# A minibinder against a Fiersviridae coat protein

The target was a coat protein from the Fiersviridae, a family of RNA bacteriophages. Its site combined a loop running into a short helix with neighbouring strands and the turn between two of them.

Target sequence: MPTMANITVKKNDGTTDQIWTAVQASGGDKSPAIWRNLSVGPAASFQPEMKMTSRPNGDGSVRRIEGSIDWKQYALGTDGINRKVNVGIVKFDVVVPQGMTSTDLNEFASQSSNLFGSALLKQCIKDGFAPQ

Starting binder, 93 residues: SPKQSEEELLRSLRVIFAELKTLPDSEADTALFWAVAVIQVTLENPDAKRYRALAIEFLEAFFRKMAKVKGLSPEQKEQLAAIRRRFEALKRS

Predicted starting complex, target first:
Amino acid sequence: MPTMANITVKKNDGTTDQIWTAVQASGGDKSPAIWRNLSVGPAASFQPEMKMTSRPNGDGSVRRIEGSIDWKQYALGTDGINRKVNVGIVKFDVVVPQGMTSTDLNEFASQSSNLFGSALLKQCIKDGFAPQ
Amino acid sequence: SPKQSEEELLRSLRVIFAELKTLPDSEADTALFWAVAVIQVTLENPDAKRYRALAIEFLEAFFRKMAKVKGLSPEQKEQLAAIRRRFEALKRS
């Protein structure tokens, strides 16, 4: 079982670090692990958040990892109140067969994650379009 | 829990305080947002009295930084003036 930890990623510039802080470890199956980006604002209500849970499926043939990322965009109104004006959402659902060989499992985990972080998929998210 | 929430608030304040120092002038809206958010979660929050001194320190650094920012829009200047009035009133209470 992996140990809960902070996650460091790069900002859009590709060079500046951004820390997603571990604020809650998973307490076991169906209990969420939670990360927040504390750089965005001073309280959880302003901060982007990633949640992740894990559980076995019905007959135990697979384990599922279910999660989401919410990226809240706030703006200061002319009335002096910060309001949420948009939210970006990622949802993910990973099915991990328990009988998978180590070779296939390692490539499944690695290549799936690398695809989502690829330059092409980042551009698709920024544009809001599948590649054409 | 309330105890975890207080620790998270302190950690978050320290992070944005450190980042304010290097925030570029083009991100003035980010600084304006932080200033209002700090006021809301600390100075206007009766349950956050223990963070009052840190919040005041942040806001004073914010005003020093904003005094040096060039090219603020009329809307940004109006927001800054409103934040200053709100902060000065809260300091007196």

The binder's first two helices met the target's Leu38 to Phe46 stretch, while its second and fourth reached the target's Tyr74 to Asn82 segment. All structures and binding outcomes here were computed, not measured. Each design was made from the current lead and compared with it.

## The second helix and the Pro42 loop

For V36I/G71N, predicted binding was lower. Binder Val36, in the second helix, had packed against target Leu76 and Asn82. Isoleucine kept only Leu76, and binder Phe33 lost its backbone hydrogen bond to Asn82. Extra bulk may have fitted poorly, although the loop replacement at 71, which had no steady target contact, could have contributed.

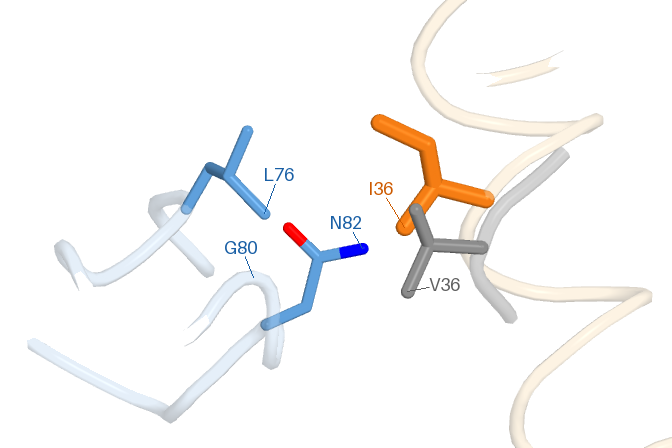
V36I beside target Leu76, Gly80 and Asn82, with the old side chain gray, the new one orange and target residues blue. Only one of the repeated predictions is pictured each time, with dashes for its possible hydrogen bonds; some don't hold up in repeat predictions, and the text doesn't count them.

The call on I16M/E75R was a large drop in predicted binding. Binder Ile16, in the first helix, had rested on target Ser39, Gly41 and Pro42, while Glu75, in the fourth, only grazed target Thr78. The complex could no longer be modelled with confidence. Disturbed packing at 16 was a plausible cause, but the replacements were not separated.

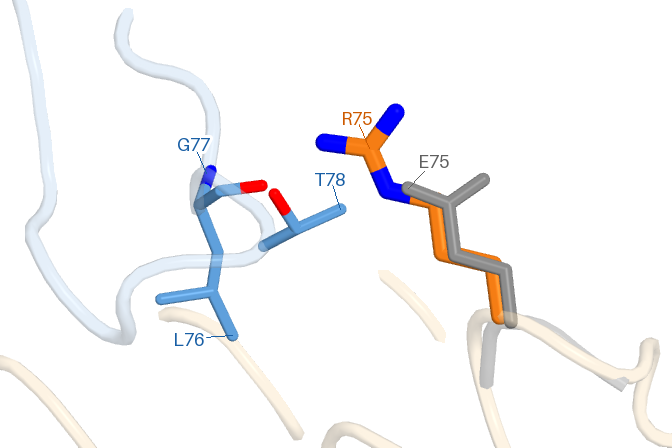
E75R laid onto the earlier pose, near target Leu76, Gly77 and Thr78.

Against the current lead, V38R had a much looser predicted hold. Binder Val38 had packed on target Pro42, and with arginine no reliable pose emerged. A long, charged side chain presumably made a poor partner for that nonpolar ring.

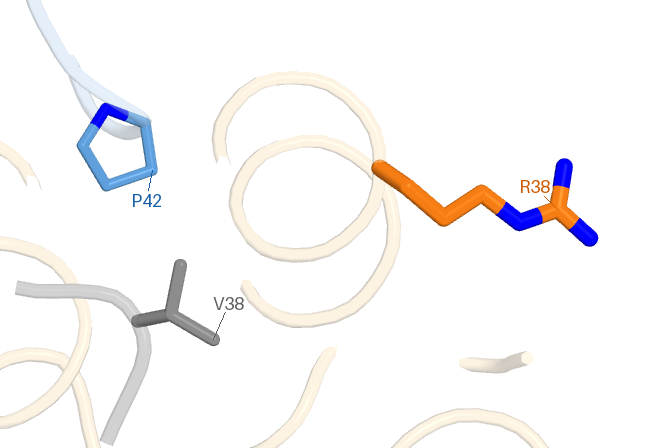
V38R laid onto the earlier pose, beside target Pro42.

S12M came out as strongly affinity-reducing in the prediction. Binder Ser12 had sat against target Pro42 and hydrogen-bonded to Gln47. Methionine, larger and lacking the hydroxyl, left the pose uncertain, suggesting a need for something small and polar here.

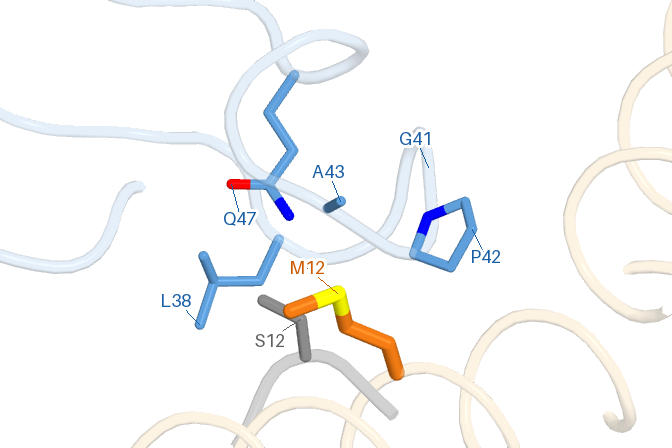
S12M among target Leu38, Gly41, Pro42, Ala43 and Gln47.

## Around Arg36 and Thr78

With E8K, modelled binding was lower. Binder Glu8, in the first helix, had formed a salt bridge with target Arg36. Lysine put a positive charge beside that arginine, so repulsion was the likely cost. Binder Ile16 also lost contact with target Gly41.

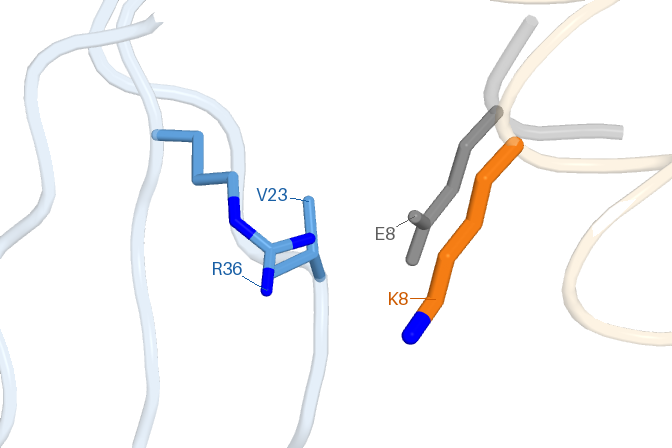
E8K near target Val23 and Arg36.

V38A/E75K was predicted to reduce binding sharply, and gave no dependable pose. Alanine shortened the binder side chain that had covered target Pro42, while lysine reversed the charge near target Thr78. Both positions had appeared in earlier designs that lost their pose, so either could have been responsible.

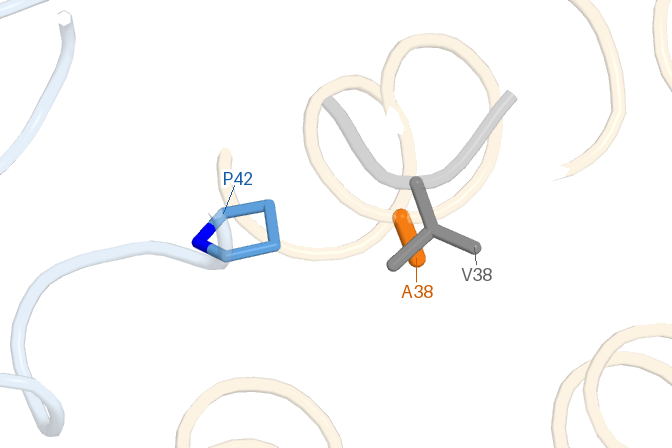
V38A laid onto the earlier pose, beside target Pro42.

E75I had a firmer predicted hold and became the current lead. Isoleucine only brushed target Thr78, as glutamate had, so its own contacts did not explain the gain. Elsewhere, binder Val36 picked up target Gly80 and Ile81, and binder Glu8 reached target Val23. Binder Glu19 lost its hydrogen bond and packing with target Ser39.

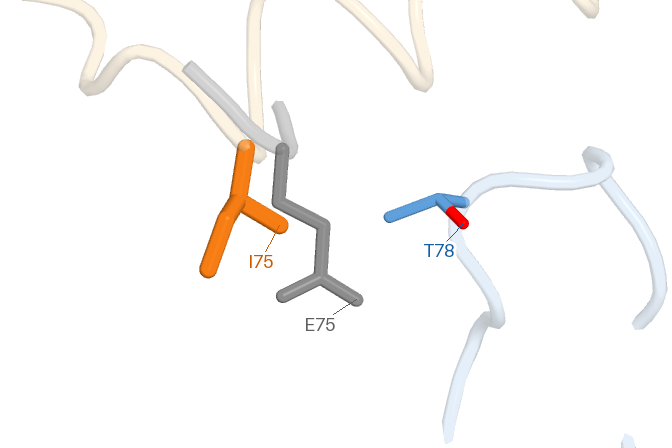
E75I beside target Thr78.

P2F/A82G was classed as affinity-reducing by the prediction. Phenylalanine, near the binder's N terminus, added packing on target Ala43, while glycine gave up Ala82's faint contact with target Thr78, Asp79 and Gly80. Binder Val36 also lost Gly80 and Ile81. Glycine may have loosened the fourth helix, though neither replacement was tried alone.

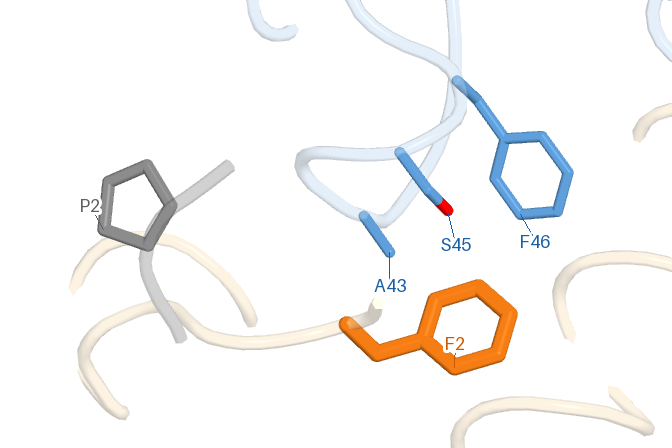
P2F near target Ala43, Ser45 and Phe46, with the old binder laid onto the new pose.

## The face toward Leu76 and Asn82

For V36A, predicted binding was higher, and this design became the current lead. Binder Val36 had packed against target Leu76, Gly80, Ile81 and Asn82, whereas alanine made only glancing contact. Binder Ala82, however, now packed on target Asp79. Together with the earlier isoleucine design, this suggested that less bulk at 36 let the surrounding surfaces settle better.

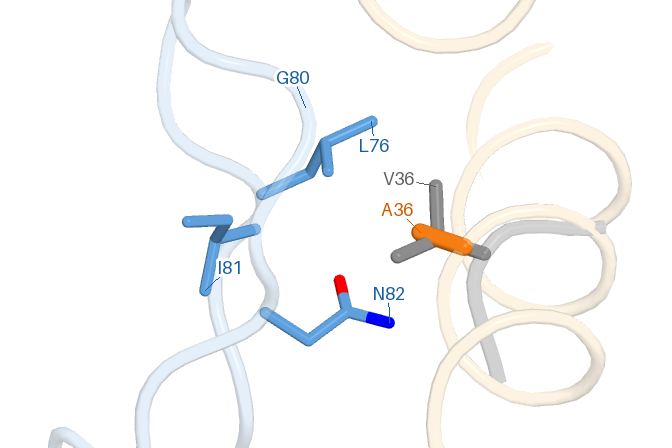
V36A beside target Leu76, Gly80, Ile81 and Asn82.

The predicted effect of L32Y/W34L was a large reduction in binding. Binder Trp34 had hydrogen-bonded to the backbone of target Ser39 and Val40, and binder Leu32 had skimmed target Leu76. Neither new residue held a steady contact, and the pose shifted. Leucine has no side-chain donor to replace the indole NH, a likely cost, though tyrosine may have shared the blame.

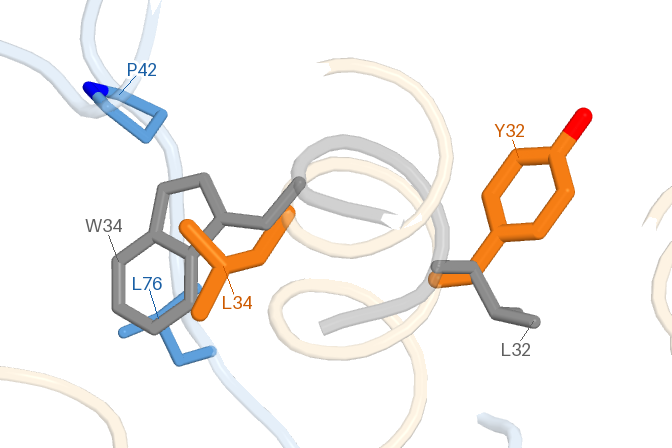
L32Y/W34L with target Pro42 and Leu76, the old binder laid onto the new pose.

The modelled hold of F33P/E78Q was neither firmer nor looser, and the current lead stayed. Proline kept binder Phe33's backbone hydrogen bond to target Asn82 but lost its packing on Phe46, Tyr74 and Asn82. Binder Trp34 also lost its bond to target Val40. New packing, by binder Gln78 on target Thr78 and binder Gln40 on target Phe46 and Ile81, may have compensated.

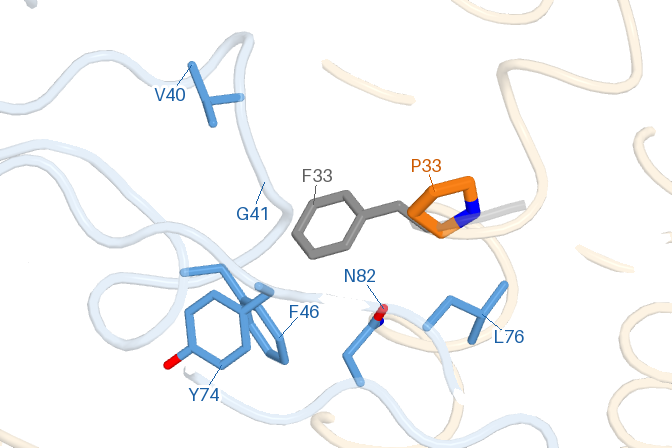
F33P among target Val40, Gly41, Phe46, Tyr74, Leu76 and Asn82.

A48F fell in the affinity-reducing class, as computed. Neither alanine nor phenylalanine at this binder loop position contacted the target steadily. Binder Trp34 lost its hydrogen bond to the backbone of target Val40, so the effect was probably indirect.

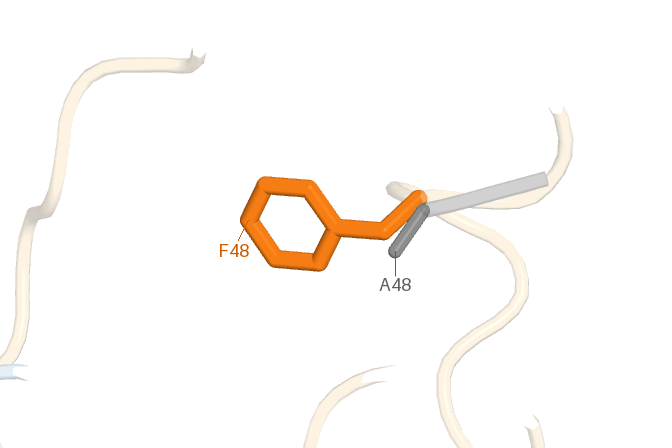
A48F, with no target residue close enough to be drawn.

## The first helix and the rim of the site

With E8M, predicted binding was steady, and the current lead was kept. Methionine gave up the salt bridge to target Arg36, kept the packing on Val23 and added Leu38. The bridge therefore looked replaceable, consistent with lysine having suffered from its charge.

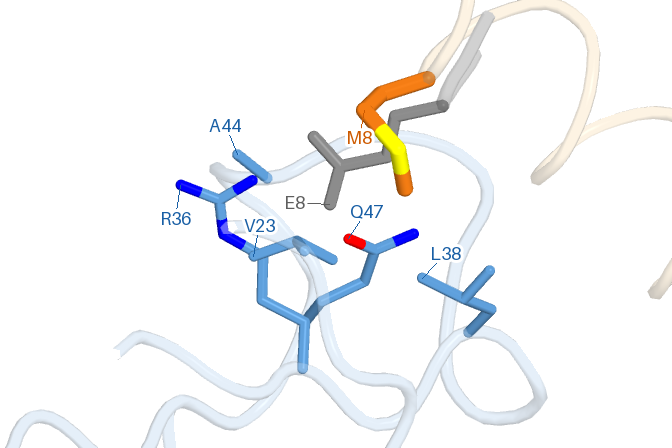
E8M near target Val23, Arg36, Leu38, Ala44 and Gln47.

Q4E/F33N was predicted to do little to binding and was not carried forward. Binder residue 4 traded a hydrogen bond to the backbone of target Val23 for one to Ala44, with packing on Ala43 and Ala44. Asparagine at 33, like proline, lost the aromatic packing but kept the backbone bond to target Asn82.

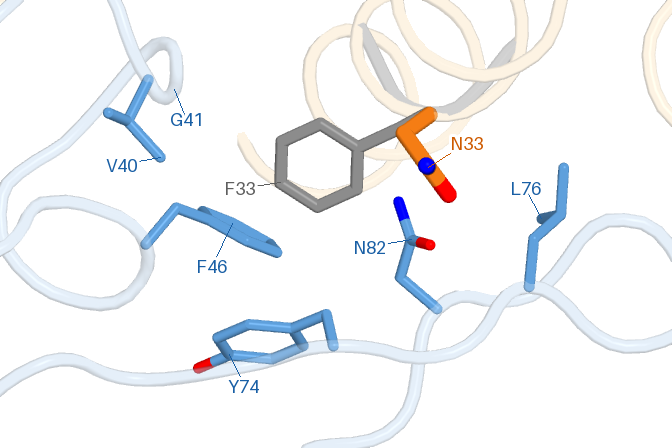
F33N among target Val40, Gly41, Phe46, Tyr74, Leu76 and Asn82.

Q4E alone had much the same predicted hold as the current lead and was also set aside. The glutamate again engaged target Ala43 and Ala44 instead of Val23. It had thus probably not masked a penalty from F33N, implying that the binder's Phe33 ring was dispensable.

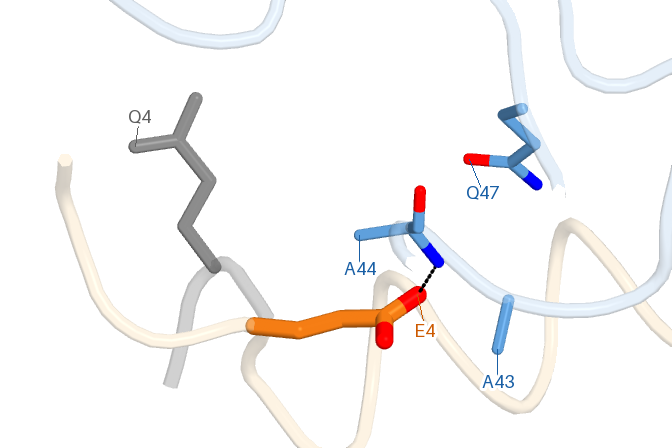
Q4E near target Ala43, Ala44 and Gln47, with the old binder laid onto the new pose.

E19K/K49P was predicted to be affinity-enhancing and became the current lead. Binder Lys19 packed on target Ser39, which glutamate had by then only grazed, perhaps because lysine's longer aliphatic stem reached further. Position 49, in the third helix, made no steady contact before or after, though proline might have stiffened the binder locally. Binder Gln40 gained target Phe46, while the Glu8 salt bridge and binder Val41's contact with target Pro42 disappeared. Neither replacement could be credited alone.

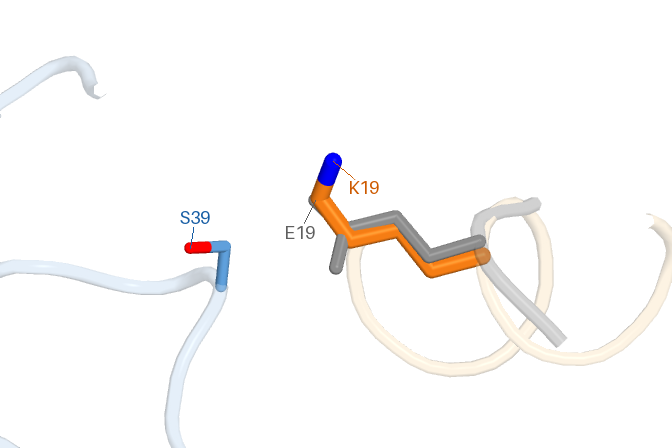
E19K beside target Ser39.

For L32I, modelled binding was about the same, and the current lead stood. Isoleucine packed on target Leu76 more fully than leucine had, but binder Arg86 lost its packing on target Gly80, possibly an even trade.

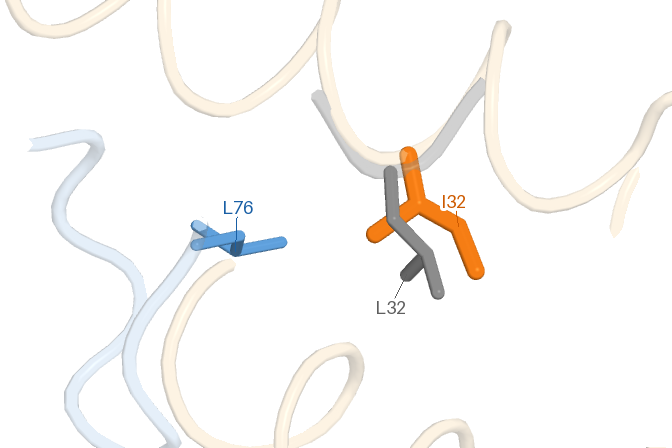
L32I beside target Leu76.

## What this target wants

The best design carried E19K/V36A/K49P/E75I. It had a confidently modelled interface and was predicted to bind far better than the start.

Final sequence: SPKQSEEELLRSLRVIFAKLKTLPDSEADTALFWAAAVIQVTLENPDAPRYRALAIEFLEAFFRKMAKVKGLSPIQKEQLAAIRRRFEALKRS

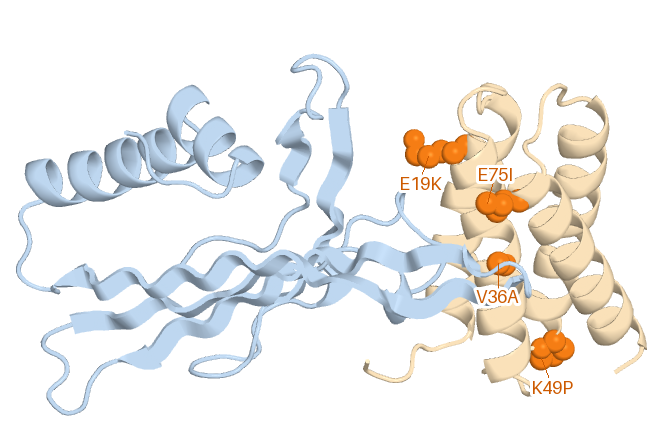
The final complex, with the target pale blue, the binder pale orange and side chains that differ from the start as orange spheres.

The predictions favored a close, largely nonpolar fit around target Pro42, supplied by binder Ser12, Ile16, Ala37 and Val38. The evidence was clearest for keeping a small hydrogen-bonding residue at 12 and a compact hydrophobic one at 38. Designs that changed Ile16 or Trp34, which bonded to the target's loop backbone, fared badly, though each carried a second replacement.

On the other side, target Asn82 hydrogen-bonded with binder Gln40 and the backbone of residue 33, whose side chain could vary. Binder Gln40 and Val41 covered target Phe46, and Gln79 and Arg86 bonded to the backbone of target Leu76 and Gly80, although these binder residues were never varied. The predictions preferred alanine at binder position 36, isoleucine at 75, and Lys19 together with Pro49.

They disfavored a positive charge facing target Arg36, long side chains against target Pro42, and a bulky aromatic at binder loop position 48. Additional contact did not by itself earn better predicted binding, and at position 36 the smaller side chain did better.